A tryptophan set between two histidines marks the site considered here, on a bacterial gamma-glutamylcyclotransferase AIG2-like domain-containing protein. The binder is a helical miniprotein of 64 residues.

Target sequence, possibly a single domain: MLCFAYGSNMNWHQMRERCPSTRFVGVALLPDHKLAFTRKSENRECGVADALPEADHEIWGVVYQIDERDLGPLDSSEGYKPGRKSNSYFRRECHVLLDGEDTKPLVVFTYFADPEPNPPLPNTEYRNLILSGARHWHLPAEYIAELEQIEVEG

Starting binder: MTFEEFLSRFDPKSQPAIREMMEAYKEKGTKISTAELVRIAEKYLGDESPPVVVLFRRFIRENR

The two are predicted to dock like this:
């Protein structure tokens, strides 16, 4: 199963702890989406990452391959349970472009947040967690510069 | 940029891995898998080696 990570699961250590079967596939972009912070996480006490549809914007991340046995633990870490109506995140299929190349589309799953009205900003610690993952995987320099400009509170 | 210019950007511990990845790419071309590149990197750099493969693939793509 192919998973696209654009938030805290870009952290290699965290991802391997949640999903011991995790293998690296590549870096990719999710076209026509913009990184946003659409809901509060009680555990992080700040706004947390989501991917909102937005023409001419893109989100970079990493594609992992995981075994099916790790899907339940991964869903649980995202606050998602199949069939439950109220979740922090929802697992959906999407198309990403491996290495950002239009000729290399890939069907993956990722997690989208359930958005709230008036969500809080991310905090410095959470932004730095996303930045560290982006730098670890050598995401494009212009994308990392965008992450550095994310407005934070706390 | 040339391969030697690319290689010079890495710490000395990483350079043997990148050289072996280039040798493997010269031999196999587009048939080389990400898994094979990761195995080469792991030989020299251990479990935290997959990100070096990202940079190598970017270099190859940009110099096609």
């Amino acid at each position: 199963m192919l998973c696209f990570a654009y938030g805290s699961n870009m952290n290699w250590h965290q991802m391997r702890e949640r999903c011991p079967s995790t293998r690296f596939v590549g870096v990719a972009l999710l076209p026509d989406h913009k990184l946003a912070f659409t809901r509060k996480s009680e555990n992080r006490e700040c706004g947390v990452a989501d991917a909102l549809p937005e023409a001419d914007h893109e989100i970079w991340g990493v594609v992992y391959q995981i075994d099916e046995r790790d899907l339940g633990p991964l869903d649980s870490s995202e606050g998602y349970k199949p069939g439950r109506k109220s979740n922090s995140y929802f697992r959906r299929e999407c198309h990403v472009l491996l290495d950002g190349e239009d000729t290399k589309p890939l069907v993956v799953f990722t997690y989208f947040a359930d958005p709230e009205p008036n969500p809080p900003l991310p905090n410095t610690e959470y932004r730095n967690l996303i930045l560290s993952g982006a730098r670890h995987w050598h995401l494009p320099a212009e994308y990392i510069a965008e992450l550095e400009q994310i407005e934070v509170e706390g | 940029m040339t391969f030697e210019e690319f290689l010079s950007r890495f710490d000395p511990k990483s350079q043997p891995a990148i050289r072996e990845m280039m040798e493997a790419y010269k031999e196999k071309g587009t048939k080389i898998s990400t898994a094979e590149l990761v195995r080469i990197a792991e030989k020299y750099l251990g479990d935290e080696s997959p990100p070096v493969v990202v940079l190598f693939r970017r270099f190859i793509r940009e110099n096609r």

Every verdict on binding comes from a predicted score for the interface, and the structures too are computed rather than measured.

At the start, helix 4 of the binder makes most of the contacts. Its P50 rests on target F24 and W137, P51 on H136 and W137, V54 on F24 and V27, and L55 on H138. Further along, binder R58 hydrogen-bonds to the H138 backbone, R57 pairs with target D99, and R61 with D99 and E101. Outside this helix, binder T34 meets target F24, and D47 makes a backbone hydrogen bond to target W12.

Each candidate is built on the working design, the best so far, and compared with it.

## Candidate 1: D47N/P51T

D47N/P51T ranks far lower than the starting binder and is dropped. Binder D47, in the loop before helix 4, loses its charge, while P51 gives up the ring that lies against target H136 and W137. The binder can no longer be placed reliably, and this pair alone cannot show which change is responsible.

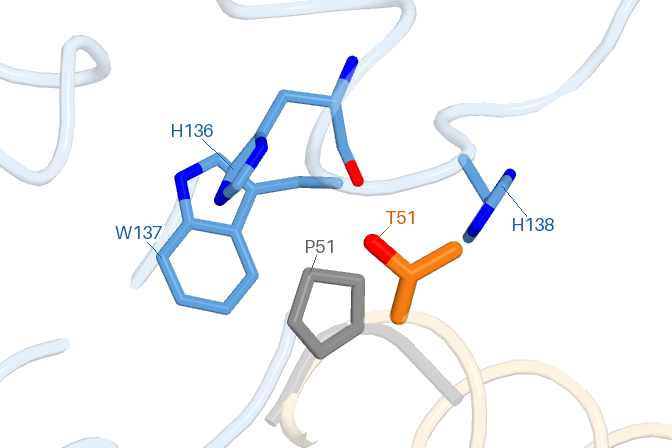
P51T overlaid on the earlier pose, with the old side chain gray, the new one orange, and target H136, W137 and H138 blue. These views use one predicted model apiece and draw its polar contacts as dashes; the discussion ignores those that don't recur across predictions.

## Candidate 2: P51N

With P51N alone, computed binding goes down sharply. Again no dependable pose emerges. Proline's compact, nonpolar ring probably suits the aromatic faces of target H136 and W137 better than a polar amide does, and it may also shape the start of helix 4. P51 stays.

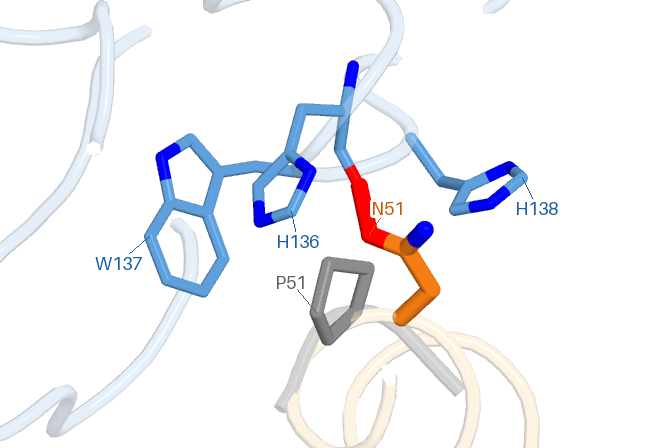
P51N beside target H136, W137 and H138.

## Candidate 3: E48Y

E48Y is inferior by the score and is set aside. The glutamate, early in helix 4, only grazes target W12 and H136, and tyrosine finds no lasting partner. At the helix's other end, binder R61 loses its packing and salt bridge with target D99, which hints at a shift in how the helix sits.

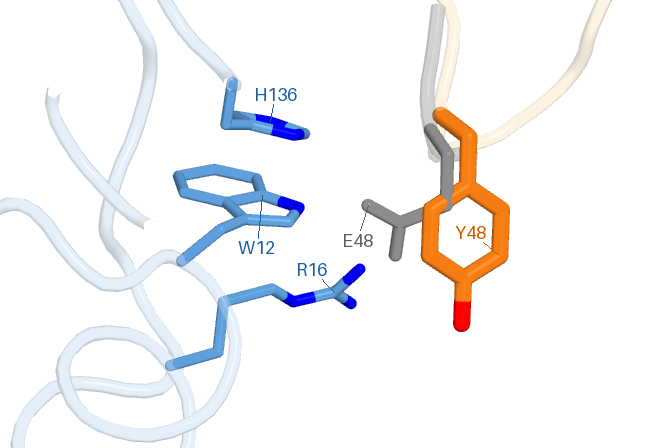
E48Y with target W12, R16 and H136.

## Candidate 4: T34I/E48D

T34I/E48D comes out ahead in the prediction and becomes the working design. On helix 3, isoleucine keeps threonine's contact with target F24 and adds V25 and L98, a hydrophobic patch suited to a nonpolar side chain. Binder D48 gains a hydrogen bond to target H13, and P50 now also meets target W12. Either change, or both, could account for the gain.

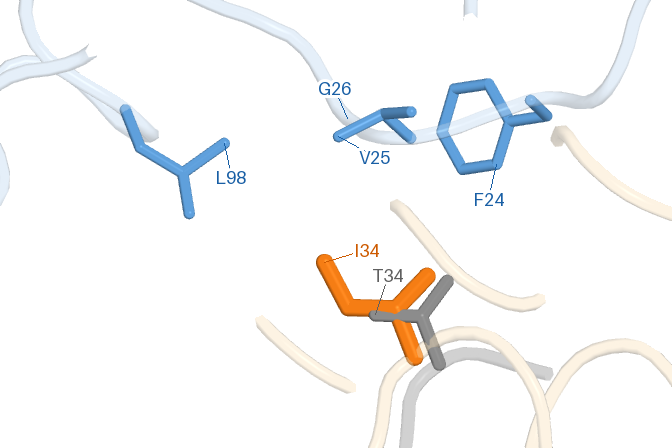
T34I with target F24, V25, G26 and L98.

## Candidate 5: L55G

L55G is predicted to weaken binding greatly, so leucine remains. Glycine removes the side chain that covers target H138 and also tends to destabilize a helix. Both effects may contribute to the lack of a well-defined complex.

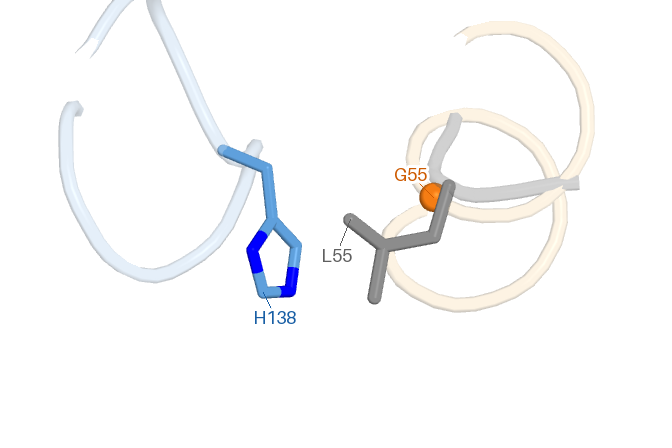
L55G next to target H138.

## Candidate 6: R57I

R57I falls far behind in the prediction and is discarded. The helix 4 arginine forms a salt bridge with target D99, which isoleucine merely brushes. Binder I34 also loses target V25, D48 its bond to H13, and R64 its bridge to E101. Pairing with D99 appears to be worth more than any repulsion between the arginine and nearby target K104.

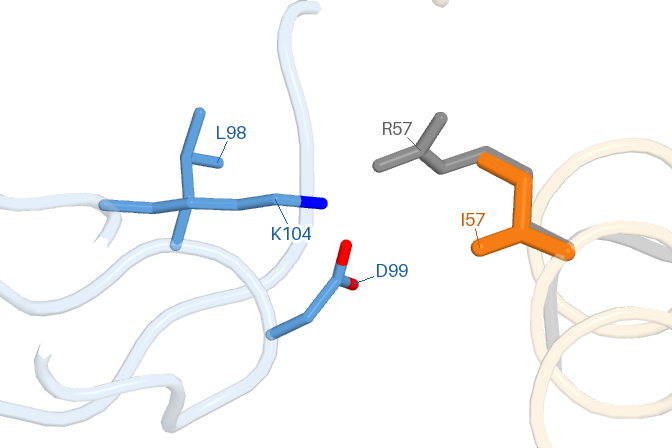
R57I among target L98, D99 and K104.

## Candidate 7: P51L/L55T

P51L/L55T is far inferior by the score, and neither change is kept. Together they alter the binder's packing along target H136, W137 and H138, and no trustworthy pose results. Keeping position 51 nonpolar does not save this pair, although the smaller, more polar threonine at 55 could be enough to cause the loss.

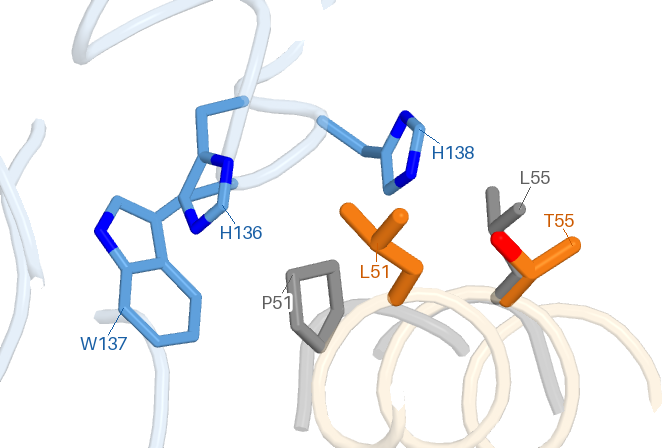
P51L/L55T superimposed on the earlier pose, with target H136, W137 and H138.

## Candidate 8: R61I/R64K

R61I/R64K ranks lower, so both arginines stay. Late in helix 4, isoleucine still lies against target D99 and E101 but cannot form the salt bridge to D99. Lysine in the binder's tail preserves the bridge to E101. Binder V38 gains contact with target F24, while D47 and P50 lose target W12 and D48 loses H13. The missing charge at 61 is a plausible cause, though it is not tested alone.

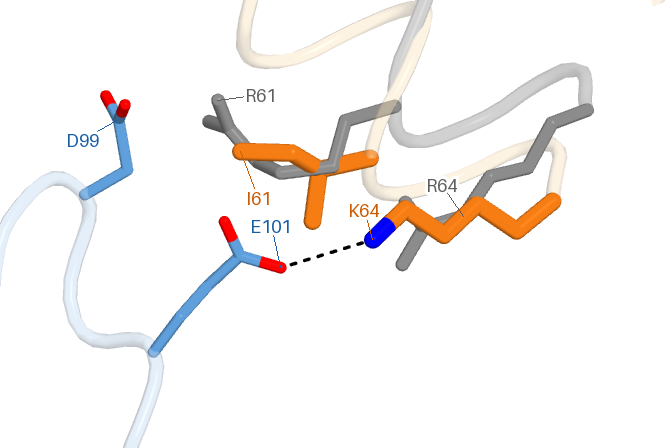
R61I/R64K opposite target D99 and E101.

## Candidate 9: L55Y

Computed binding goes down steeply with L55Y, which is not adopted. Leucine's contact with target H138 gives way to an uncertain placement of the whole binder. Since tiny glycine and bulky tyrosine both fare badly, the position seems to need a nonpolar side chain of about leucine's size.

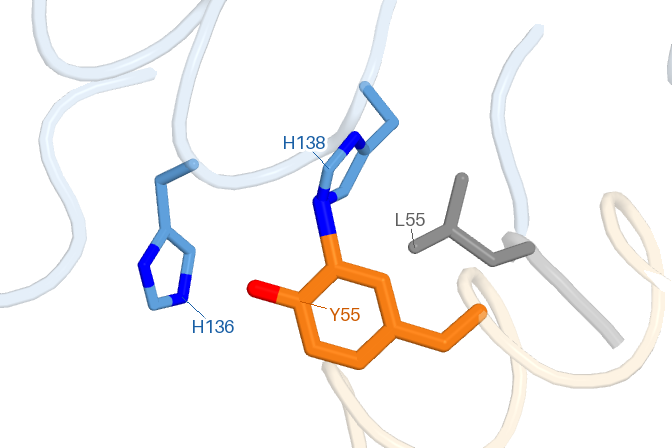
L55Y near target H136 and H138.

## Candidate 10: D48Y/P51N

D48Y/P51N ranks far below the working design and is dropped. It replaces both the aspartate bonded to target H13 and the proline resting on H136 and W137, leaving no reliable model of the new contacts. P51N produces a large loss by itself, so little can be learned here about tyrosine at 48.

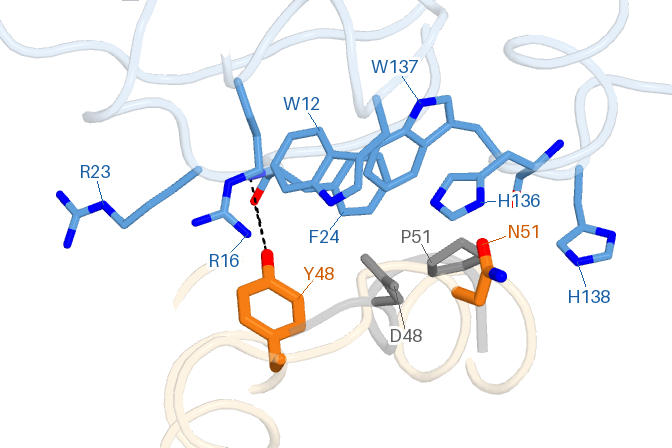
D48Y/P51N with target residues including W12, R16, H136 and W137.

## Candidate 11: D47Q/R58I

D47Q/R58I is predicted to weaken binding and is not carried forward. In the working design, binder D47 has a backbone hydrogen bond to target W12 and a salt bridge with R16; neutral glutamine only skims both. Isoleucine at 58 cannot make arginine's hydrogen bond to the target H138 backbone. Binder D48 also switches from target H13 to W12, and R64 loses E101. With polar links lost at both changed positions, the cost cannot be assigned to one.

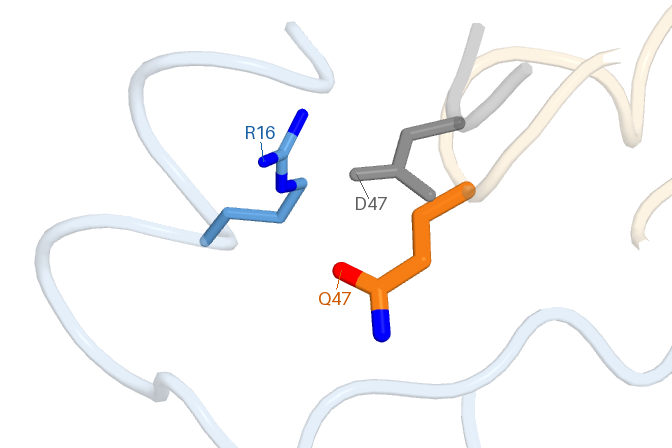
D47Q beside target R16.

## Candidate 12: R58Y/R61Y

R58Y/R61Y comes out far behind in the prediction and is set aside. Binder Y58 keeps a hydrogen bond to the target H138 backbone and packs against that residue. Y61 touches target D99 and hydrogen-bonds to K104, but the salt bridge to D99 is gone, as is binder D48's bond to H13. So much contact survives that the size of the drop is hard to explain, though removing positive charge near an acidic loop may contribute.

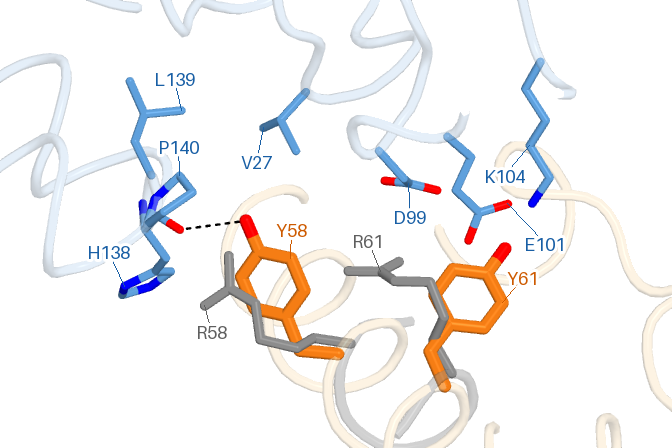
R58Y/R61Y with target residues including D99, E101, K104 and H138.

## Candidate 13: E20D

E20D is superior by the score and joins T34I/E48D in the working design. Neither side chain at this helix 2 position holds a contact with the target. Elsewhere, binder V38 gains target F24, while D48 loses H13 and P50 loses W12. These contacts do not explain the gain, but they suggest that the H13 hydrogen bond is dispensable.

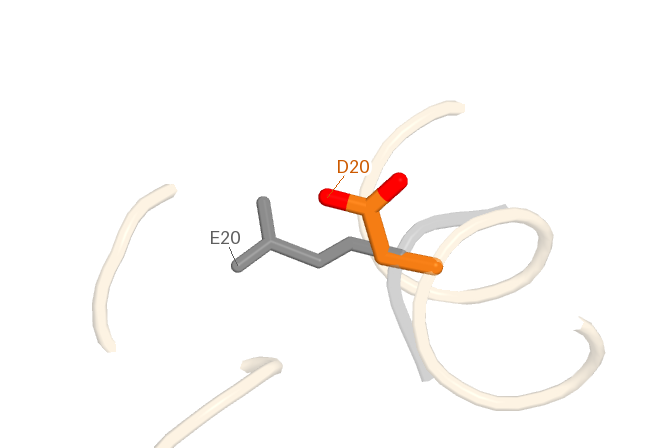
E20D, with no target residue close enough to draw.

## Candidate 14: P50F

P50F is predicted to weaken binding severely, and proline is retained. Binder P50 fits against target F24 and W137, whereas the phenylalanine variant has no convincing pose. Aromatic neighbours do not guarantee room for another ring, and this one is probably too large to let helix 4 settle.

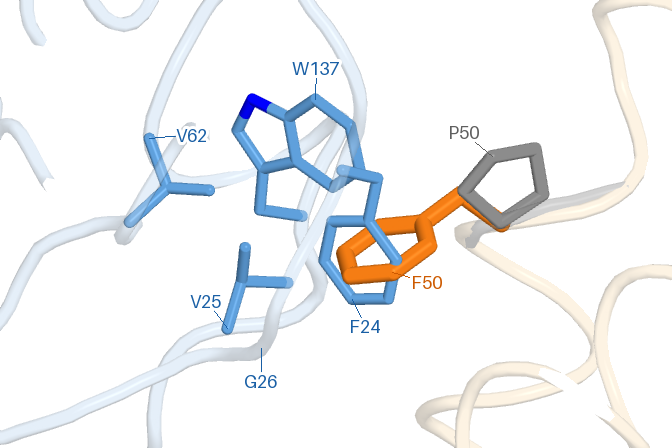
P50F laid over the earlier pose, with target residues including F24, V25 and W137.

## Candidate 15: D47E

D47E ranks about level with the working design, which keeps aspartate. The longer loop residue preserves the salt bridge with target R16, packs against it, and adds a backbone hydrogen bond to W12. The extra contacts bring no clear predicted benefit, and either acid seems able to serve.

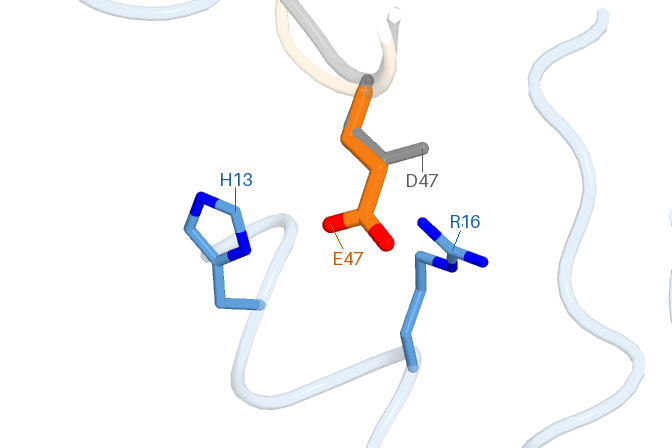
D47E with target H13 and R16.

## Candidate 16: E23A

Computed binding is essentially unchanged by E23A, and the change is not taken up. Neither glutamate nor alanine at this position in binder helix 2 engages the target steadily. Both are comfortable in a helix, which fits the neutral result.

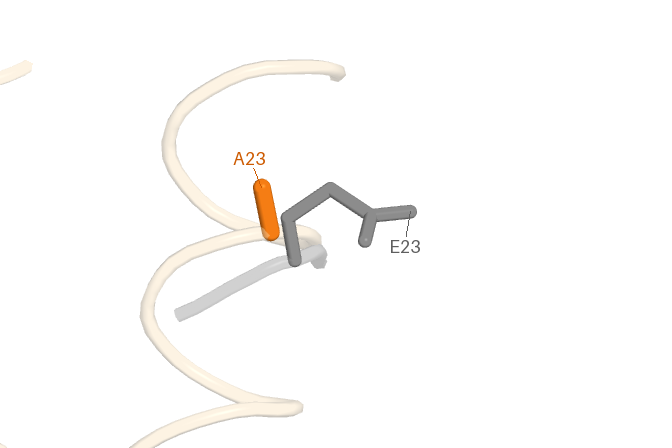
E23A, with no target residue within drawing range.

## Candidate 17: R58H

R58H ranks much lower and is discarded. Histidine lies against target H138 but loses the hydrogen bond to its backbone. Arginine's reach and positive charge may both matter, since the earlier candidate containing Y58 keeps such a bond and still fares badly, albeit alongside another change.

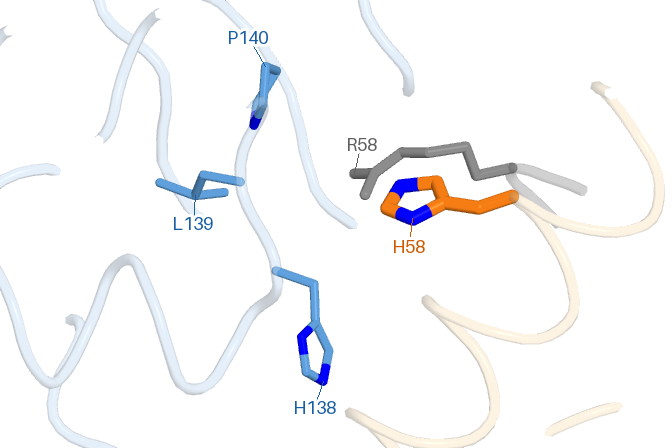
R58H beside target H138, L139 and P140.

## Candidate 18: R58T

R58T comes out behind in the prediction, so arginine stays. Threonine is apparently too short to reach target H138 and holds no stable contact. Yet it costs less than histidine, so a poorly suited ring here may be worse than an absent contact.

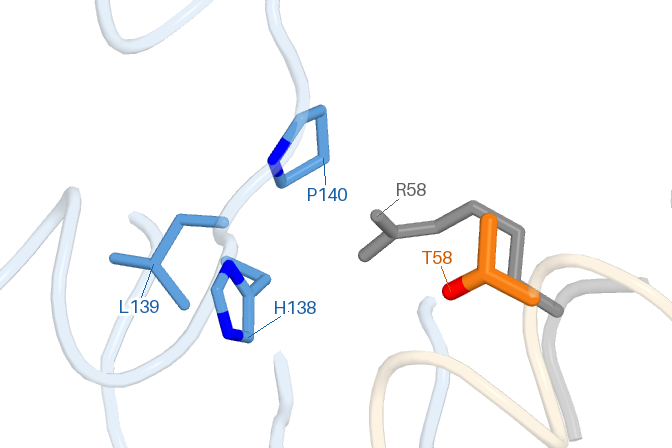
R58T with target H138, L139 and P140.

## Candidate 19: P16Q/V52L

P16Q/V52L is greatly inferior by the score and is not kept. Neither binder P16 in helix 2 nor V52 in helix 4 has a persistent target contact, yet the complex can no longer be modelled with confidence. The contacts offer no explanation; a disturbance of the binder's own fold is one possibility.

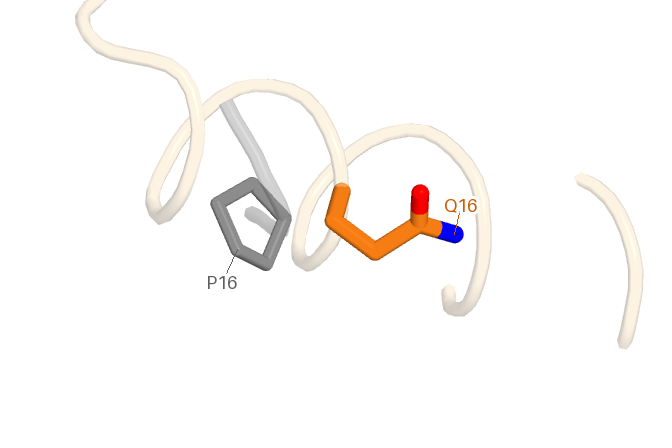
P16Q overlaid on the earlier pose, with no target residue near enough to show.

## The resulting design and what the target favors

The best design overall is candidate 13, carrying E20D/T34I/E48D. It ranks far higher than the starting binder, and its interface is predicted with confidence.

Final sequence: MTFEEFLSRFDPKSQPAIRDMMEAYKEKGTKISIAELVRIAEKYLGDDSPPVVVLFRRFIRENR

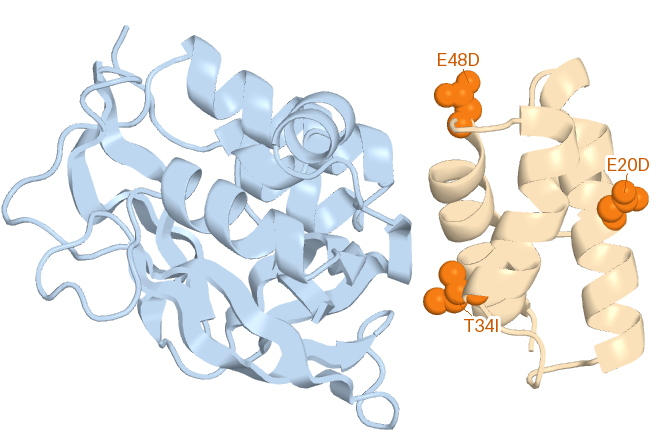
The whole final complex, with the target pale blue, the binder pale orange, and the side chains changed by E20D/T34I/E48D as orange spheres.

The predictions favor a helix that lays compact, nonpolar side chains on the target's aromatic surface: P50 on target F24 and W137, P51 on H136 and W137, and L55 on H138. Binder V54, never varied, fills out this patch against F24, V27 and W137. From helix 3, V38 meets target F24 and I34 extends the packing to V25 and L98, although the benefit of I34 is seen only together with D48. Away from the interface, binder D20 is favored for reasons the contacts leave unclear.

Around this core, the predictions favor complementary charge. Binder position 47 takes either acid opposite target R16. Arginines at 57 and 61 pair with target D99, the evidence being more direct for 57, and arginine at 58 reaches the backbone of target H138.

The changes to avoid, by these predictions, are replacing either interface proline, making binder L55 much smaller or bulkier, and trading the helix 4 arginines for neutral side chains. Aromatic substitutions deserve particular caution: although the site is rich in rings, every candidate that adds one to the binder ranks lower.